The binder covered a lysine-rich surface of archaeal 50S ribosomal protein L30, made up of an extended loop, the start of the helix that follows it, and a second loop nearby.

Target sequence: MSKLVAVKVRGSIDANQKVKKTLQTLGLEKKNQARVMEDTDSNKGNMQQAKDYIAYGEVSDDFAEEIGEVGETVSLSPPSGGFKSTKRQYHQGGSLGNRDDMESLLKKMN

Starting binder, a 71-residue minibinder: SELEREYDRFVNDFHAEHYKPLVRQFIRAAGVEEPTDDQKFDLEEEINRSPEYRELLRRFDAAEAEWFRAQ

Here is the predicted structure of the unmutated complex.
């Protein structure tokens, strides 16, 4: 079984009101905040709506329990070694968007 | 869909008319010409706490409700 985790990676001062509302709904307003959520299509859609400001992806249930309770926003440390570009999507060599390595990223943010 | 595209235009128009000027106001008040990424995080937090932004949120909610009623 899996959960979704999202992390606020990029400042959203320039985001439009739709995206800012989505970030508020996700509970991700400050740098390096993270939130564990149920792995639903609705939560994936909200994360995709904010993809230019967050890193997100699936993690195992056991890993998610180490991050926090479902629905709880927690503050993480900056990743050891830093983020790659915070202005590019993961698939383009950056840090943003849907990632298949979220557990690896989150381990660096203890 | 055409309705989703029209909604996105409404959102972008509101952003340009109301939110962008608010951001410029806060940048000018901070005395920075081109804020760094860290300064942008700090400014965003300041804006989010401001009464001006709370009023902007009220205006957005009202404008959105009016937009939906007109559909």
């Amino acid at each position: 079984m899996s959960k979704l985790v999202a992390v606020k990676v990029r400042g959203s001062i320039d985001a439009n009101q739709k995206v800012k509302k989505t970030l508020q709904t996700l509970g991700l307003e400050k740098k390096n905040q993270a939130r564990v959520m149920e792995d639903t299509d609705s939560n994936k859609g909200n994360m995709q709506q904010a993809k230019d400001y967050i890193a997100y992806g699936e993690v195992s249930d056991d890993f998610a329990e180490e991050i926090g309770e479902v629905g709880e926003t927690v503050s993480l440390s900056p990743p050891s070694g830093g983020f790659k570009s915070t202005k590019r999507q993961y698939h383009q060599g950056g840090s943003l968007g849907n990632r298949d390595d979220m557990e690896s990223l989150l381990k660096k943010m203890n | 869909s055409e309705l989703e595209r029209e909604y996105d235009r409404f959102v972008n128009d509101f952003h340009a008319e109301h939110y962008k000027p608010l951001v410029r106001q806060f940048i000018r008040a901070a005395g920075v010409e081109e804020p760094t990424d860290d300064q942008k995080f700090d400014l965003e937090e300041e804006i989010n706490r401001s009464p001006e932004y709370r009023e902007l949120l009220r205006r957005f909610d009202a404008a959105e409700a009016e937009w939906f009623r007109a559909q």

The binder's first helix ran past target residues I13, N16 and K18. Its second lay against the target's R10 to I13 stretch and reached K30 and K31, while its third met Q17 and K21. Nothing was measured in a lab: every structure and effect described here came from computational prediction. Each mutant was built on and compared with the baseline, meaning the best design up to that point.

## Mutant E44H

With E44H, predicted binding to the target was greatly diminished. In the binder's second helix, E44 had hydrogen-bonded to target S12 and the backbone of I13, and formed a salt bridge with target K20. The histidine mutant could not be placed reliably on the target, so its contacts were unknown. A rigid, mostly neutral ring may have fitted poorly against this loop.

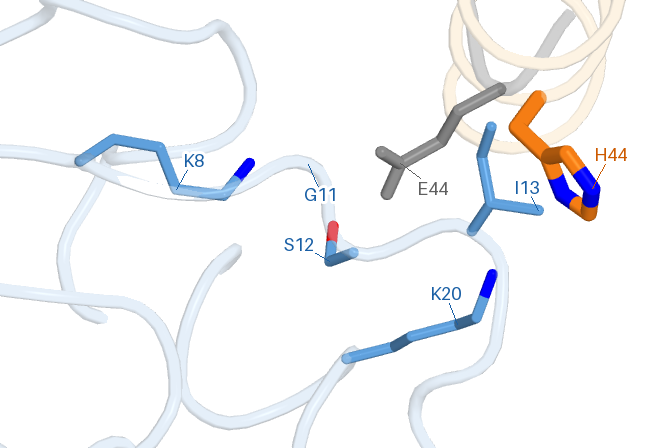
E44H near target S12, I13 and K20, with the old side chain in gray, the new one in orange and target residues in blue. Each close-up shows one of several predicted models, with close polar atoms joined by dashes; only those that persist from model to model count as bonds in the text.

## Mutant Y19R

Introduced into the baseline, Y19R produced a large loss in predicted binding. Y19, in the first helix, had hydrogen-bonded to target K20 and the I13 backbone. Arginine kept the backbone bond and added one to target A15, but brought a positive charge close to K20. Repulsion probably outweighed the added bond, and binder E44 and Y53 also lost hydrogen bonds.

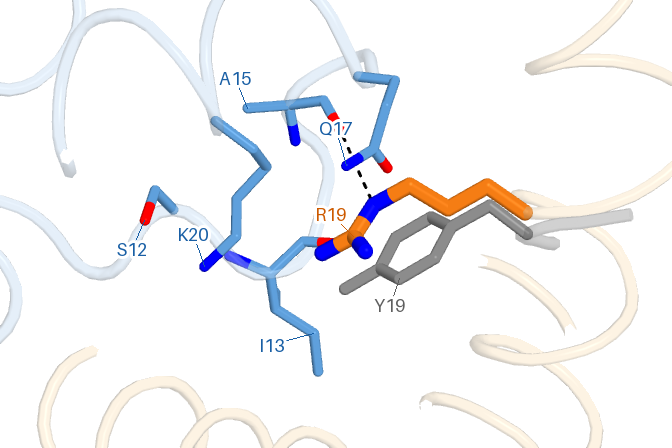
Y19R with target I13, A15, Q17 and K20.

## Mutant N12V

N12V weakened predicted binding. The first-helix asparagine had hydrogen-bonded to target N16, whereas valine made no lasting contact. Amide side chains can both donate and accept hydrogen bonds, and the likely cost was replacing that pairing with a short hydrocarbon that can do neither.

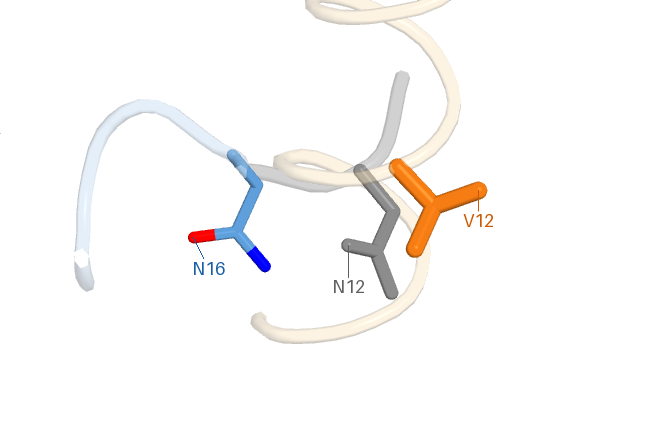
N12V beside target N16.

## Mutant F60A

For F60A, modelled binding fell sharply. F60, in the third helix, had rested against target Q17, which alanine no longer reached. Binder N12, E44 and Y53 also lost hydrogen bonds, although H15 and E44 found new partners. The spread of these changes suggested that the ring helped to seat the whole binder.

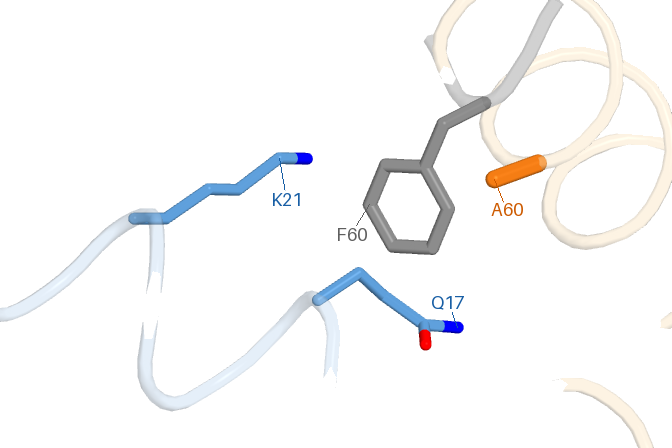
F60A with target Q17 and K21.

## Mutant Y19F

Placed in the baseline, Y19F produced a gain in predicted binding. Removing the hydroxyl ended the hydrogen bonds to target I13 and K20, and the ring lay against target Q17 instead. Binder E44 lost its K20 salt bridge, while binder F41 gained contact with target V9. Taken with the arginine result, this suggested that a neutral, nonpolar ring suited the position better than a hydrogen-bonding group. Y19F was carried forward.

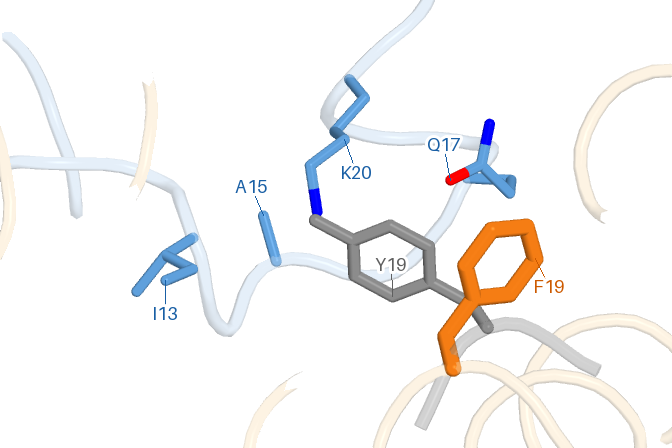
Y19F among target I13, A15, Q17 and K20.

## Mutant D8F

D8F severely weakened predicted binding. The first-helix aspartate had formed a salt bridge with target K18. Phenylalanine still touched that lysine but could not balance its charge, so the charge pairing appeared to matter much more than mere contact.

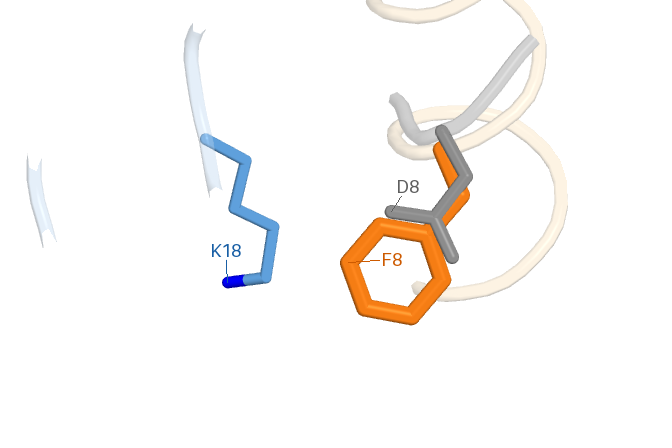
D8F beside target K18.

## Mutant E45R

With E45R, predicted binding was essentially preserved. E45, in the second helix, had only grazed target K30, and arginine made no persistent target contact. Reversing a charge near a lysine can be costly, but this position was probably too peripheral for it to matter.

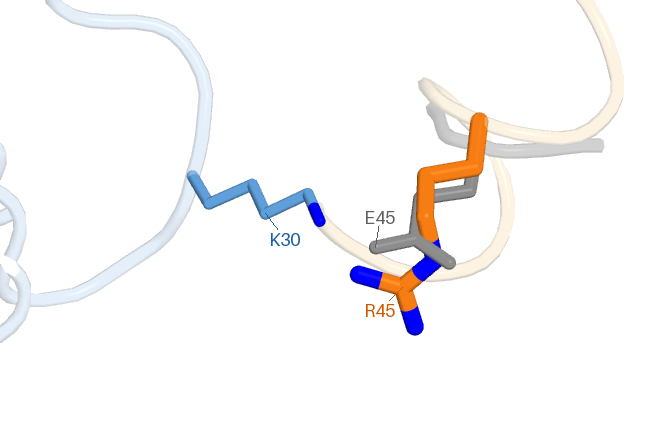
E45R near target K30.

## Mutant I47L

Introduced into the baseline, I47L produced a gain in modelled binding. Both side chains met target I13 from the second helix. With leucine, binder I27 also reached I13, and binder E44 shifted its backbone hydrogen bond from target S12 to I13. Leucine branches farther from the backbone than isoleucine and favors helices, which may have let the binder close more snugly around this hydrophobic residue. I47L joined Y19F in the baseline.

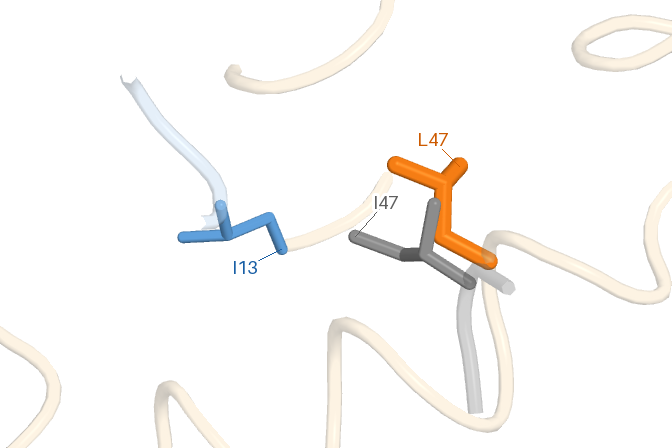
I47L against target I13.

## Mutant F41D

F41D had no clear effect on predicted binding. The second-helix phenylalanine had spread across target K8, R10, G11, K30 and K31. Aspartate formed a salt bridge with K8 and a hydrogen bond to the K31 backbone. Binder D37 traded target T86 for R10 and G11, and binder D38 lost its salt bridge to K31. New polar contacts seemed to offset what was lost, and the baseline kept F41.

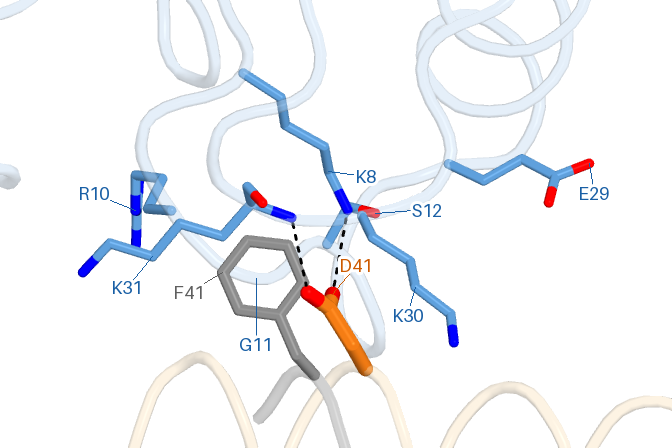
F41D among target K8, R10, G11, K30 and K31.

## Mutant D37W

For D37W, computed binding stayed about level. D37, early in the second helix, had hydrogen-bonded to target T86. Tryptophan bonded to the target's V9 backbone instead and lay against K31, F83 and T86. The larger footprint brought no advantage, perhaps because it only made up for the contacts it replaced.

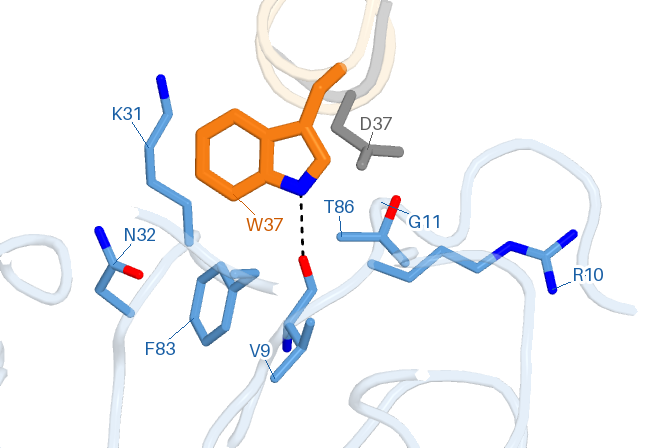
D37W with target V9, K31, F83 and T86.

## Mutant F60H

In the baseline, F60H produced no net change in predicted binding. Histidine rested against target Q17 as phenylalanine had, and the other contacts held. Set beside the alanine result, this implied that the position needed a side chain large enough to reach Q17, and that a more polar ring would do.

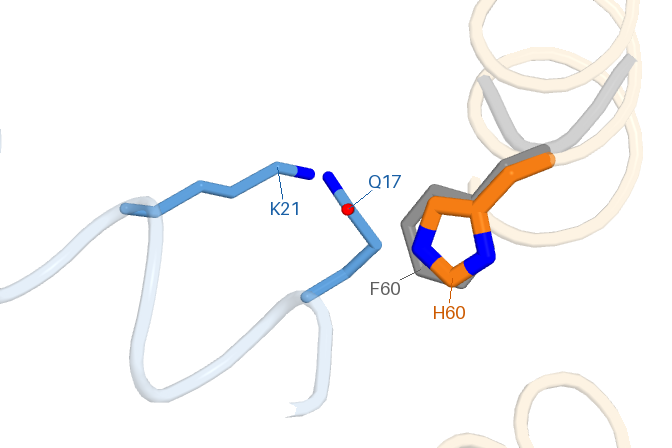
F60H with target Q17 and K21.

## Mutant E4D

E4D made little difference to predicted binding. Near the start of the first helix, E4 had formed a salt bridge with target K18, which the shorter aspartate did not maintain. Binder D8 still paired with that lysine and binder V11 now touched it, which may explain why the outer bridge was dispensable.

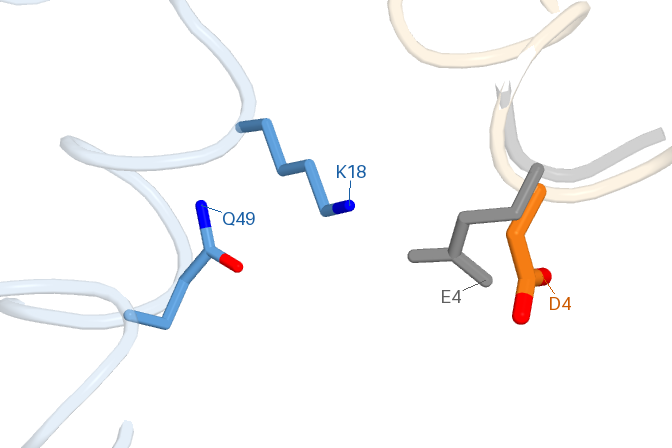
E4D near target K18 and Q49.

## Mutant D37L

With D37L, predicted binding was diminished. Leucine gave up the hydrogen bond to target T86 and only brushed V9, R10, G11 and T86. Binder K40 and E44 also lost contacts with target I13. Aspartate and tryptophan had each supplied a hydrogen bond from position 37, whereas leucine offered neither that nor close packing, a plausible reason for the decline.

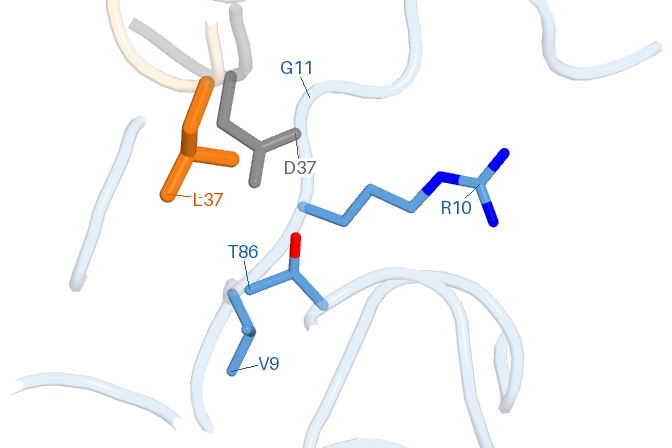
D37L with target V9, R10, G11 and T86.

## Mutant E44G

Introduced into the baseline, E44G produced no appreciable change in predicted binding. Glycine abandoned the hydrogen bonds to target S12 and I13 and the salt bridge to K20, keeping only a faint touch on I13. The contacts did not explain this tolerance. Although the baseline had changed since E44H, the comparison suggested that histidine had suffered more from poor fit than from the absence of glutamate.

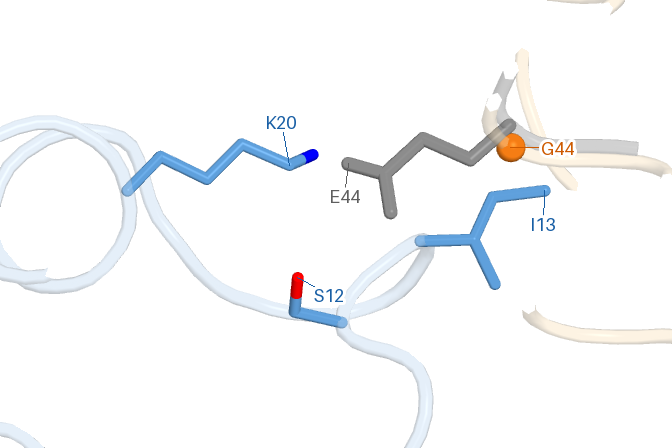
E44G with target S12, I13 and K20.

## Mutant K40R

K40R improved predicted binding. The second-helix lysine had touched target G11 and I13 while sitting near the positive charge of R10. Arginine was also close to that charge, but lay against R10, hydrogen-bonded to the G11 backbone and formed a salt bridge with target D14. Its longer reach and flat, donor-rich guanidinium group probably made those contacts possible. K40R was carried forward with Y19F and I47L.

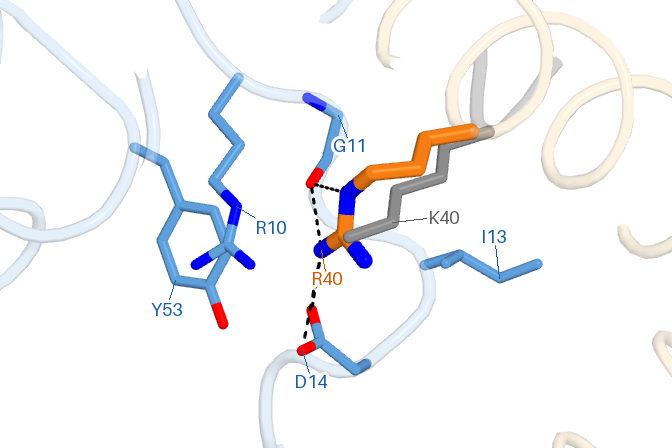
K40R among target R10, G11, I13 and D14.

## Mutant F41M

For F41M, modelled binding dropped steeply. Methionine kept contact with target K8, G11, K30 and K31 but lost V9 and R10, and binder R40 no longer lay against R10. The flexible chain apparently supplied neither the broad face of phenylalanine nor the compensating charge that aspartate had offered in an earlier baseline.

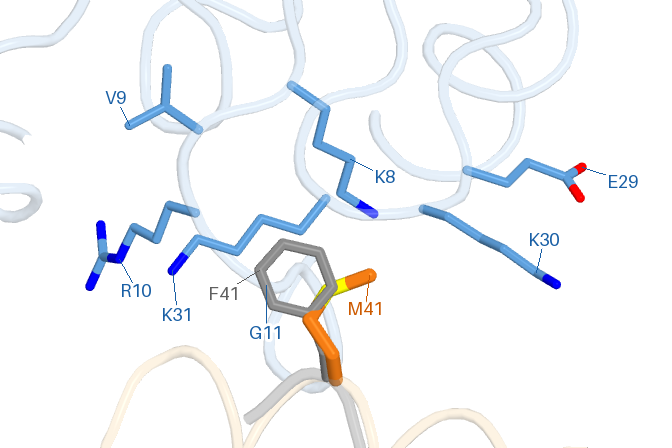
F41M among target K8, V9, R10, G11, K30 and K31.

## Mutant F41H

Placed in the baseline, F41H produced a loss in predicted binding. Histidine hydrogen-bonded to the target backbone at V9 and G11 but lost contact with K30. Binder D37 switched its hydrogen bond from target T86 to G11, and binder E44 lost its bond to the I13 backbone. The smaller ring may have preserved more of the fit than methionine, yet it lacked aspartate's attraction to the surrounding lysines.

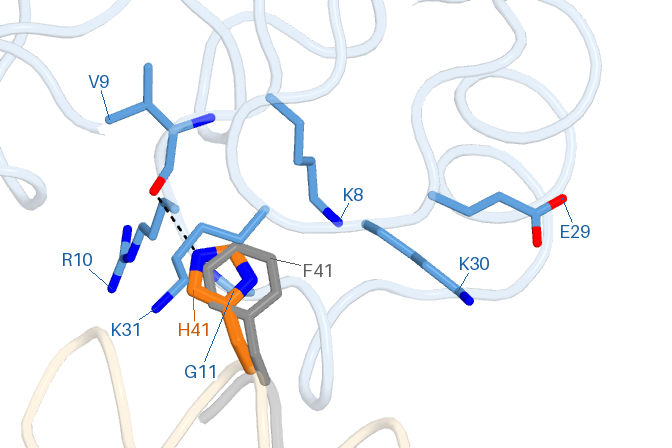
F41H with target K8, V9, R10, G11, K30 and K31.

## Mutant D38Y

D38Y weakened predicted binding. The second-helix aspartate had formed a salt bridge with target K31, while tyrosine found no stable partner, and binder R40 lost its packing against target R10. The missing charge pair was the likely cause, although F41D had lost the same bridge without a net penalty while forming another.

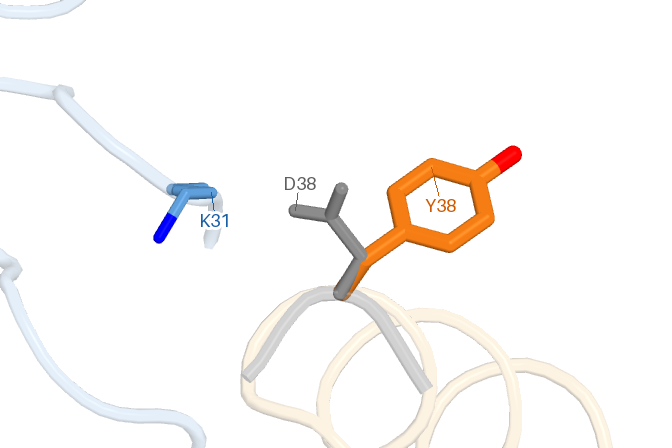
D38Y near target K31.

## What the target wanted from a binder

The best design combined Y19F, K40R and I47L. Its predicted binding was far better than that of the starting binder, and its interface was modelled with confidence.

Final binder: SELEREYDRFVNDFHAEHFKPLVRQFIRAAGVEEPTDDQRFDLEEELNRSPEYRELLRRFDAAEAEWFRAQ

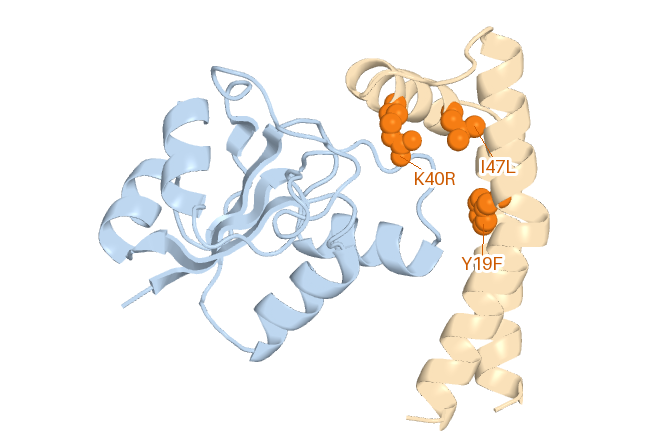
The whole final complex, with the target in pale blue, the binder in pale orange and the side chains that differed from the start as orange spheres.

The predictions favored nonpolar side chains around target I13, where binder L47 was joined by V23 and I27. Against target Q17 they favored rings: phenylalanine at binder position 19, and phenylalanine or histidine at 60. Along the target's extended loop, they preferred arginine at binder position 40, reaching G11 and D14, and phenylalanine at 41, spanning K8 to G11 as well as K30 and K31. Aspartate was a comparable alternative at 41, though tested only before K40R.

Around this center, the predictions favored matched polar partners: binder D8 for target K18, D38 for K31, N12 for N16, and a side chain able to hydrogen-bond at binder position 37. Binder E64 paired with target K21 but was never varied. Positions 4 and 45 tolerated the substitutions tried, and 44 tolerated glycine despite its many contacts.

The changes to avoid, according to the predictions, were a positive charge at binder position 19, histidine at 44, alanine at 60, methionine or histidine at 41, and hydrophobic replacements at 8, 12 and 38 or leucine at 37.